# Antibody side chains at the surface of an Asp23/Gls24 protein

The target is an Asp23/Gls24 family envelope stress response protein from an unclassified Frigoribacterium, possibly just one domain of it. The site is a mostly helical surface, bordered by loops, where charged side chains lie among nonpolar patches.

Target sequence: MTSHELGDDARDALALELETLVDDIPGVAHIYQPRATLPALLAARQAPDPTTPPPPPRIEICDDGVIALTIATDADSISPDVAHRVHDALMAYLDKAGITATRIDVRIARVD

The binder is an antibody Fv with a heavy chain (HC) and a light chain (LC).

Starting design: VH: EVQLVQSGAEVKKPGSSVKVSCKASGYINYMSYISWVRQAPGQGLEWMGEIGLLFGNTYYAQKFQGRVTITADESTSTAYMELSSLRSEDTAVYYCARYQLASQYFQYWGQGTLVTVSS VL: NFMLTQPHSVSESPGKTVTISCTRSSGDIGLNPVQWYQQRPGSAPTTVIYRNKKRPSGVPDRFSGSIDSSSNSASLTISGLKTEDEADYYCQSTDERFTDTVFGGGTKLTVL

In silico complex, binder last:
């Protein structure tokens, strides 16, 4: 099954699993929120009760089947190697899960 | 909290089949797998296979390929393991366990089901 | 198609340190993470180490895990041994495609 054929709840569940996987990969320091989810993230921070929906996932599963994330790497890591490690781990996970993505976009955050 | 509750002990004759159930309570992320692991008396743990809860995809250990069938019923939150053509060597405690695919370990285990195969 | 080989038994005194080995017969131990499980008589196994060296919440830091690429092996180390540590210990890993799971033969730890 391709990633864009999943319903919204299944996409969110997949995205959270992928966050767990990527957080543990050597050289990954941080996974950034996609810019499109920032308003929902800010609303979730301001909601004090347990009925408030959880913040949106940091990994985006797009309608075109692209899986996208932006990471920061550890200071002593080689960023392209970390990005390849993340990409390969995501591919192995998706293969076992029976999910096909159009592609996987791993972006390394530009330090300003 | 997740609990895995298995069906009760069974006594079977050689050549028959057994079907063990594993009912999950609490919230189950459907990106999880339910695995089956057995342990013969005085012996080690032996992985048999697993089923993914989202798509029902299965993987089986080569030793059990052709004899084991693992299924799940989403409406009852229950997984099943059926082992056919039973032999005395199949006498064991059969465990179900929830496999965290992203974390790659068996986080929750059922209590075990003793299956005894005797003439 | 690989095996994980563990010593049949180990013993040590309370307060001391024990190391349990787990040798992989083929494939690179560094590419497929190793888990360690503790099992007391009559009970289901519980996880003490996952992904080579990580501890689940509630597992004391006297449990540690490591891998050694040169010997293609993993090790579970238990320091400050306590009598409640007396149990069977199993290592576990997967094949290269993460579709087949293998347990080691198990090690009986006796605390004298």
């Amino acid at each position: 099954m391709t990633s864009h054929e999943l319903g919204d709840d299944a996409r969110d569940a997949l995205a959270l699993e992928l966050e767990t996987l990527v957080d543990d990969i050597p050289g990954v320091a941080h996974i950034y929120q996609p810019r499109a989810t920032l308003p929902a993230l800010l609303a979730a921070r301001q909601a004090p009760d347990p009925t408030t929906p959880p913040p949106p996932p940091r990994i985006e599963i797009c309608d075109d089947g692209v899986i996208a994330l932006t990471i920061a790497t550890d200071a002593d890591s080689i960023s392209p190697d970390v990005a390849h490690r993340v990409h390969d781990a995501l591919m192995a996970y998706l293969d076992k899960a029976g999910i096909t993505a159009t592609r996987i976009d791993v972006r390394i955050a530009r330090v300003d | 909290e997740v609990q895995l509750v298995q069906s009760g002990a069974e006594v079977k004759k050689p050549g028959s089949s057994v079907k063990v159930s594993c009912k999950a309570s609490g919230y189950i992320n459907y990106m999880s797998y339910i695995s089956w692991v057995r342990q013969a008396p005085g012996q080690g743990l032996e992985w048999m296979g697993e089923i993914g809860l989202l798509f029902g995809n299965t993987y089986y250990a080569q030793k059990f390929q052709g004899r084991v069938t693992i299924t799940a019923d989403e409406s009852t939150s229950t997984a099943y393991m059926e082992l056919s053509s039973l032999r005395s060597e199949d006498t064991a405690v059969y465990y179900c366990a929830r496999y965290q695919l992203a974390s790659q370990y068996f986080q929750y285990w059922g209590q075990g089901t003793l299956v005894t195969v005797s003439s | 198609n690989f095996m994980l080989t563990q010593p049949h038994s180990v013993s040590e005194s309370p307060g001391k340190t024990v190391t349990i080995s787990c040798t992989r017969s083929s494939g690179d131990i560094g590419l497929n993470p190793v888990q360690w499980y503790q099992q007391r008589p009559g009970s289901a196994p519980t996880t003490v180490i996952y992904r080579n060296k990580k501890r689940p919440s509630g597992v004391p830091d006297r449990f540690s895990g490591s891998i050694d690429s040169s010997s293609n092996s993993a090790s579970l180390t238990i320091s400050g041994l306590k009598t409640e540590d007396e149990a069977d210990y199993y290592c576990q890993s997967t094949d290269e495609r993460f579709t087949d799971t293998v347990f080691g033969g198990g090690t009986k730890l006796t605390v004298l």

All structures and effects on binding described here are computed, not measured. Numbering is sequential along each chain, and residues without an HC or LC prefix belong to the target.

In the starting design, target K96 forms a salt bridge with HC E50, while its backbone hydrogen bonds to HC Y33, HC N57 and HC Y59. Along another helical stretch, HC M31 rests against A13, L14 and E17, and LC R51 and LC K54 meet D24. Each candidate is built from the current lead and compared with it, beginning with this design.

## Around K96 and D24

What happens when HC E50D and HC N57D in CDR-H2 are combined with LC K54E in CDR-L2?

The candidate ranks far lower than the current lead. It has no reliable modelled pose, so only the old contacts offer clues. Aspartate is shorter than glutamate and may not reach K96 from HC position 50. HC N57D puts a negative charge near the K96 backbone, and LC K54E turns a salt bridge partner of D24 into a like charge. Any of these could contribute.

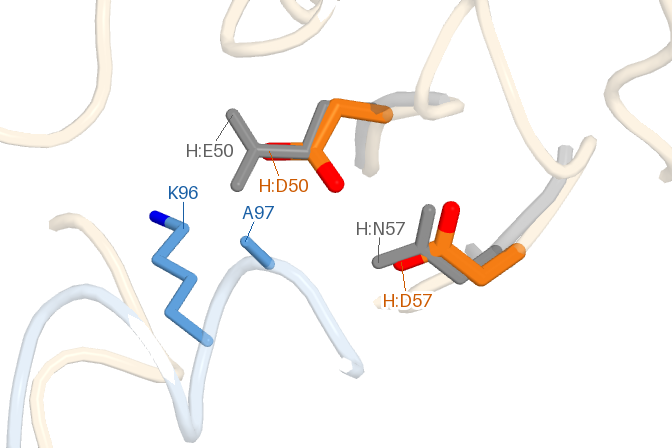
HC N57D and HC E50D are shown near target K96 and A97 with the candidate laid onto the earlier pose, old side chains in gray, new ones in orange and target residues in blue. These views use one predicted model apiece and draw its polar contacts as dashes; some don't hold up in repeat predictions, and the text doesn't count them.

How does a candidate with HC Y30N, HC F55Y and LC R51F compare?

It ranks lower, and its placement on the target is uncertain. In the current lead, HC Y30 only grazes D9, HC F55 lies among the nonpolar M1, A97 and I99, and LC R51 sits against D24. A hydroxyl may be unwelcome in the nonpolar patch, and phenylalanine offers aspartate no complementary charge, but the effects cannot be separated.

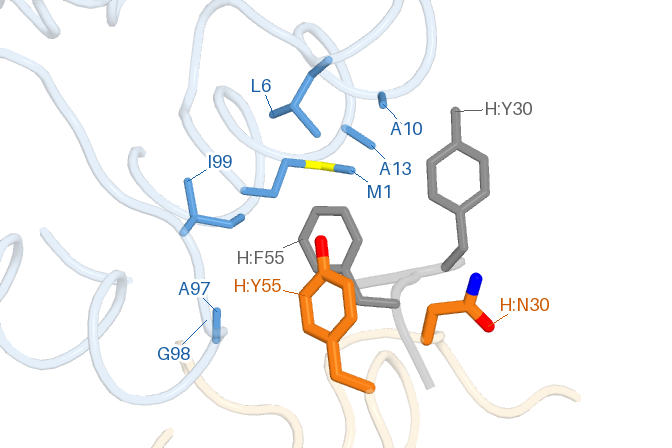
HC F55Y and HC Y30N appear with target M1, A10, A13, A97, I99 and nearby residues.

What follows from making HC N29S, HC Y33H and HC L101K together?

The combination is predicted to destabilize the complex greatly, leaving no dependable pose. Beforehand, HC N29 only brushes A13 and E17, whereas HC Y33 lies against K96 and bonds to its backbone, and HC L101 contacts Y93 and K96. Replacing that leucine with lysine could crowd positive charges together, and histidine may lack tyrosine's reach, though neither change is tested alone. The starting design remains the current lead.

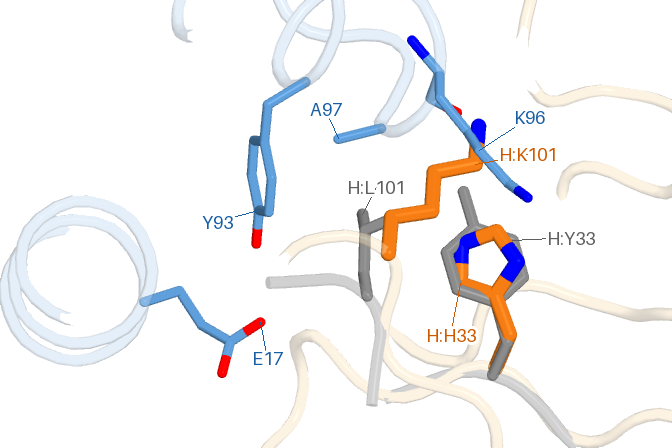
HC L101K and HC Y33H are laid onto the earlier pose beside target E17, Y93, K96 and A97.

## Along the helix from D9 to D24

What does HC A102R do in CDR-H3?

It is predicted to stabilize the complex, and this candidate becomes the current lead. Alanine contacts E17, T20 and L21. Arginine keeps E17 and T20, exchanges L21 for L16, and hydrogen bonds to E17 through its own backbone. Its length and charge plausibly suit this acidic helix, although it makes no salt bridge in the model.

Elsewhere, LC L31 gains contact with P26, LC P33 with D24, and LC R51 with T20. HC L101 leaves K96 and LC K54 loses its salt bridge to D24, so that bridge appears dispensable.

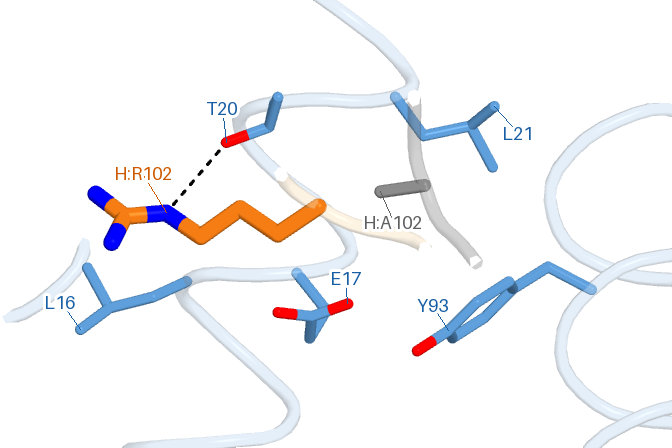
HC A102R is shown with target L16, E17, T20, L21 and Y93.

How does HC Y30P, in CDR-H1, affect the ranking?

The candidate ranks higher, and the change is carried forward with HC A102R. The tyrosine, by now resting on A10, gives way to a proline against A13, while HC L54 picks up A10. Proline restricts backbone motion, so it may hold the loop in a shape that fits closely over these small alanines.

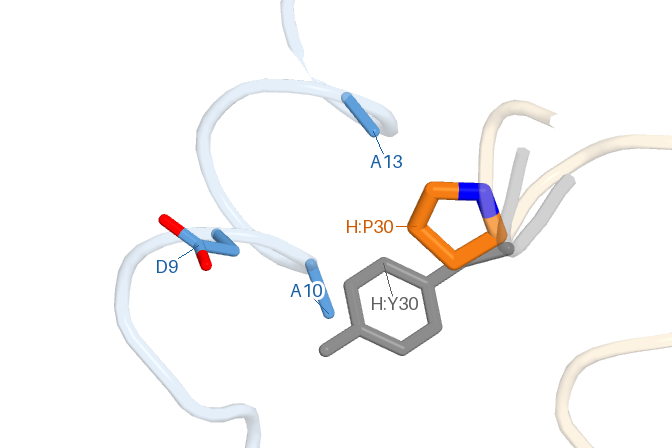
HC Y30P is drawn beside target D9, A10 and A13.

What is the effect of LC R51H in CDR-L2?

This change is predicted to destabilize the complex substantially. Arginine lies against T20 and forms a salt bridge with D24. Histidine touches and hydrogen bonds to D24, but it is shorter and usually neutral, which probably makes it a poorer partner. LC K54 regains its bridge to D24 without rescuing the candidate. More distant contacts also disappear: HC P30 with A13, HC L54 with A10, and LC T99 with K96.

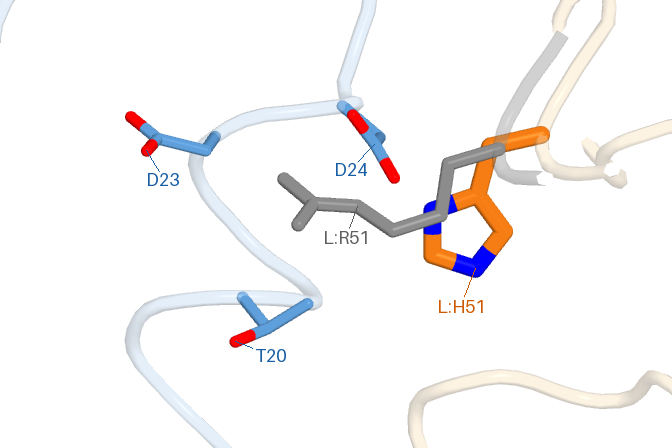
LC R51H appears next to target T20, D23 and D24.

With proline now in CDR-H1, what does HC R102A do?

The candidate ranks far lower, so arginine stays. Alanine retains the backbone hydrogen bond to E17 and touches E17 and T20, but loses L16. HC L101 gains K96 and A97 as LC T99 leaves K96. Since the backbone bond survives, arginine's advantage probably comes from its side chain, through reach, charge or both.

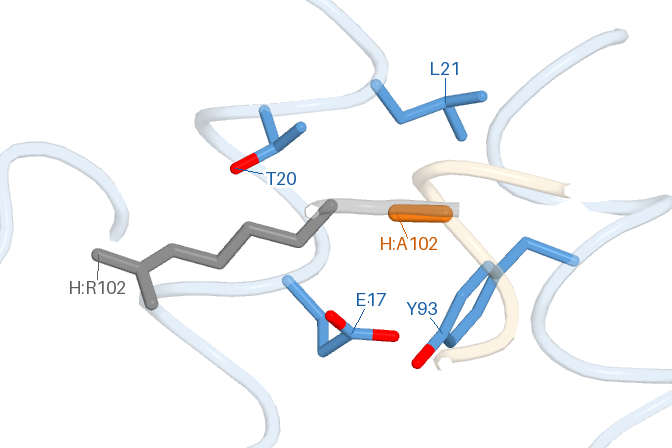
HC R102A is shown near target E17, T20, L21 and Y93, with the old binder laid onto the new pose.

## The CDR1 loops and their neighbours

Where does HC M31F, in CDR-H1, place a candidate?

It ranks lower than the current lead. Methionine fits against A13, L14, E17 and Y93. Phenylalanine keeps all but Y93 and adds A10 and I99, yet HC P30 loses A13 and HC L54 loses A10. The rigid ring may win its contacts at its neighbours' expense, where flexible methionine leaves them room.

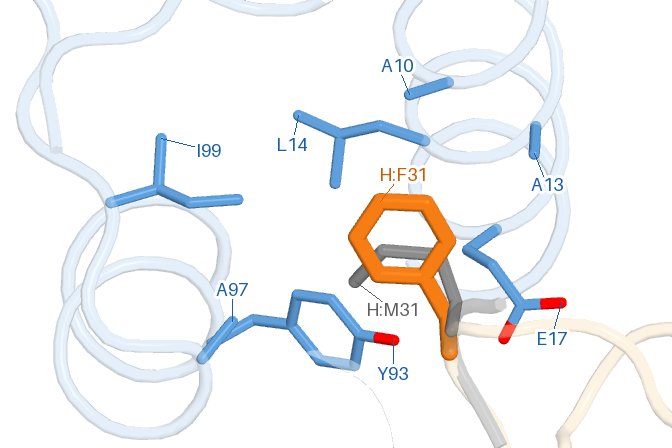
HC M31F is drawn among target A10, A13, L14, E17, Y93, A97 and I99.

On the other chain, what comes of LC L31I in CDR-L1?

The change is predicted to destabilize the complex. Leucine rests on P26, in a target loop, whereas isoleucine contacts R85 instead. These side chains have the same size but branch at different carbons, so shape is the likely cause, with leucine better able to lie against the proline ring.

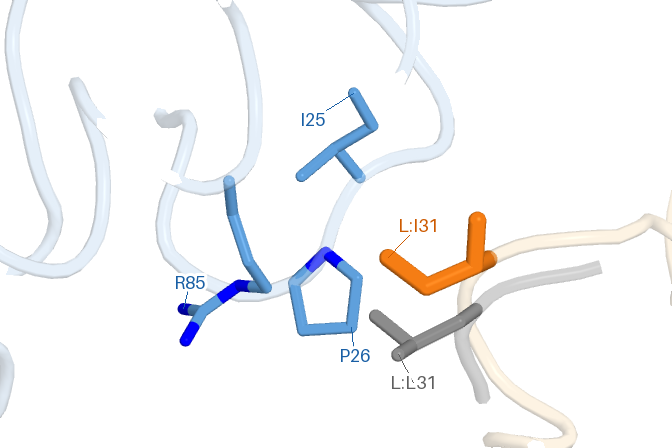
LC L31I is shown with target I25, P26 and R85.

How do HC P30L, HC R102N and LC R97H fare as a set?

Together they rank far lower. Leucine at HC position 30 gives up proline's contact with A13 and finds no lasting replacement, and HC L54 loses A10. HC N102 behaves much as alanine does there, keeping the backbone bond and touching E17 and T20 while missing L16. LC position 97 only skims A92 and K96 with either side chain. The contacts therefore point toward the HC changes without isolating either.

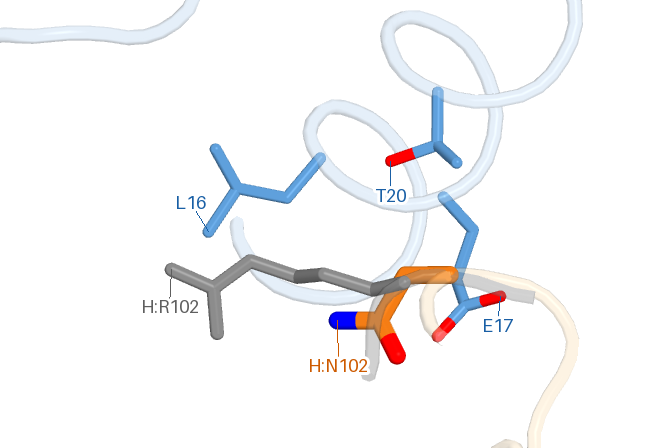
HC R102N appears beside target L16, E17 and T20.

What happens with HC M31L?

The candidate ranks lower, and methionine is retained. Leucine still meets A13 and L14 but loses E17 and Y93, while HC P30 comes away from A13. Taken with the phenylalanine result, this suggests that being nonpolar is not enough here and that a long, unbranched side chain fits better.

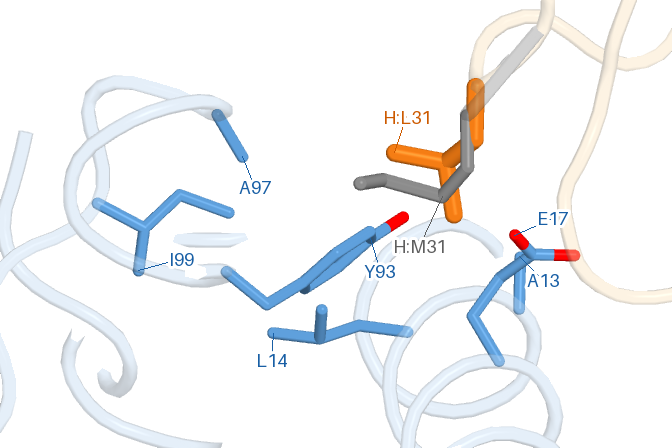
HC M31L is drawn with target A13, L14, E17, Y93, A97 and I99.

What does HC N29F do in the same loop?

It is predicted to destabilize the complex severely. Asparagine makes only glancing contact with A13, and the phenylalanine candidate cannot be placed with confidence, so the contacts do not explain the result. One possibility is that the bulky ring distorts CDR-H1.

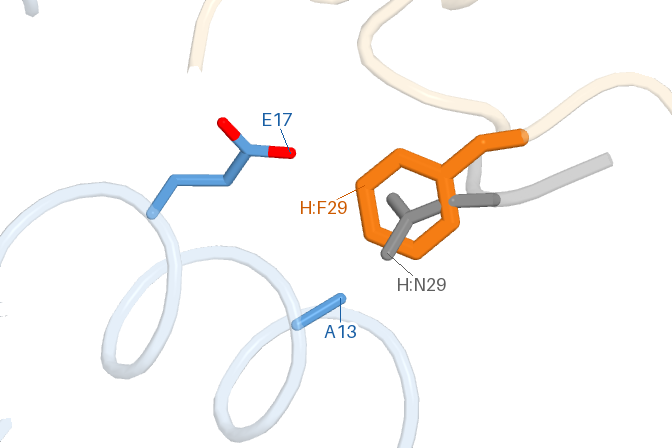
HC N29F is shown near target A13 and E17.

## The CDR3 loops at E17 and K96

What is the result of combining HC Q100M, LC R51H and LC R97L?

The candidate ranks far lower and yields no trustworthy pose. In the current lead, HC Q100 touches and hydrogen bonds to E17, LC R51 contacts T20 and pairs with D24, and LC R97 lightly brushes A92 and K96. LC R51H causes a large drop by itself and could account for this one, so little can be concluded about the other changes.

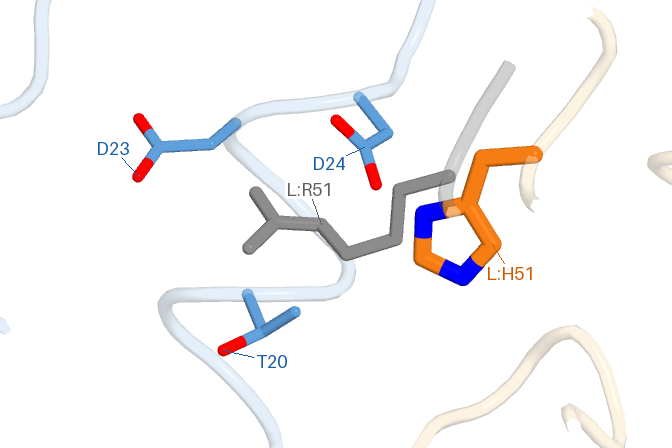
LC R51H is drawn alongside target T20, D23 and D24.

How does LC T99D, in CDR-L3, affect the complex?

A large destabilization is predicted. Threonine lies against K96, while the aspartate candidate has no well-defined pose. An acid near lysine might seem attractive, but K96 already has a partner in HC E50. Another carboxylate could repel that glutamate or lose its surrounding water without adequate compensation.

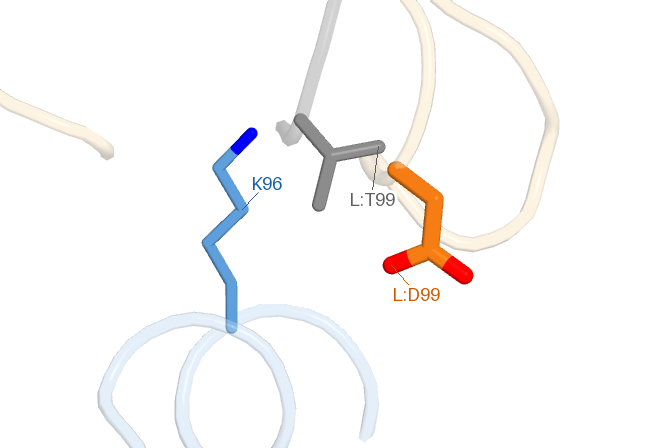
LC T99D appears with target K96.

What do HC Y33F, HC Q100L and LC E96D do together?

They are predicted to stabilize the complex, and all are carried into the current lead. HC F33 stays against K96 without tyrosine's hydrogen bond to the backbone. HC L100 likewise stays against E17 without glutamine's hydrogen bond. LC position 96 only grazes A92 before and after.

Elsewhere, HC P30 gains A10, HC M31 gains I99 and HC F55 gains G98. Polar groups pay a price for leaving water, so nonpolar contact with the carbon stems of lysine and glutamate may be worth more than the lost bonds. No single change can be given the credit.

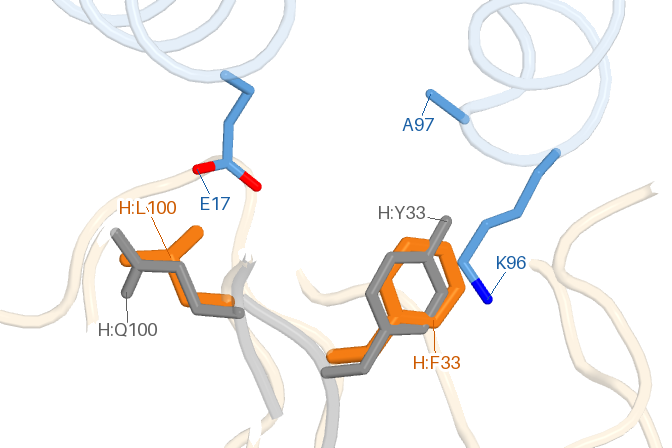
HC Y33F and HC Q100L are shown with target E17, K96 and A97.

## The whole interface

This last candidate is the best overall, ranking far higher than the start with a confidently predicted interface. It carries HC Y30P, HC Y33F, HC Q100L, HC A102R and LC E96D.

Final design: VH: EVQLVQSGAEVKKPGSSVKVSCKASGYINPMSFISWVRQAPGQGLEWMGEIGLLFGNTYYAQKFQGRVTITADESTSTAYMELSSLRSEDTAVYYCARYLLRSQYFQYWGQGTLVTVSS VL: NFMLTQPHSVSESPGKTVTISCTRSSGDIGLNPVQWYQQRPGSAPTTVIYRNKKRPSGVPDRFSGSIDSSSNSASLTISGLKTEDEADYYCQSTDDRFTDTVFGGGTKLTVL

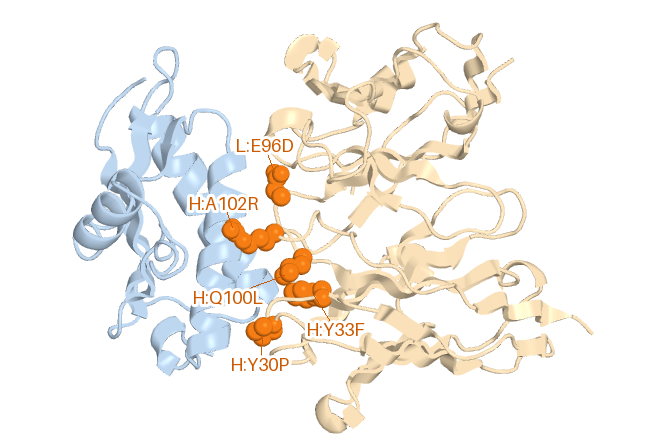
The whole final complex is shown with the target in pale blue, the binder in pale orange and side chains that differ from the start as orange spheres.

The predictions favor surrounding K96 with aromatic side chains (HC F33, HC Y59, HC Y99 and LC F98) and neutral LC T99, while HC E50 pairs with its charge and HC N57 bonds to its backbone. Nearby, nonpolar HC F55 covers M1 and I99, HC L101 meets L21 and Y93, and LC R97 pairs with D95. Most of these preferences rest on modelled contacts or combined changes.

Single changes give firmer support for compact HC P30 at A13, flexible HC M31 at L14, and LC L31 against P26. They also favor long, positive side chains along the acidic helix, with HC R102 reaching L16 and LC R51 bridging to D24.

The predictions argue against shortening either of those arginines, putting a ring or branch at HC position 31, moving the branch at LC position 31, placing a bulky aromatic at HC position 29, or adding an acid at LC position 99.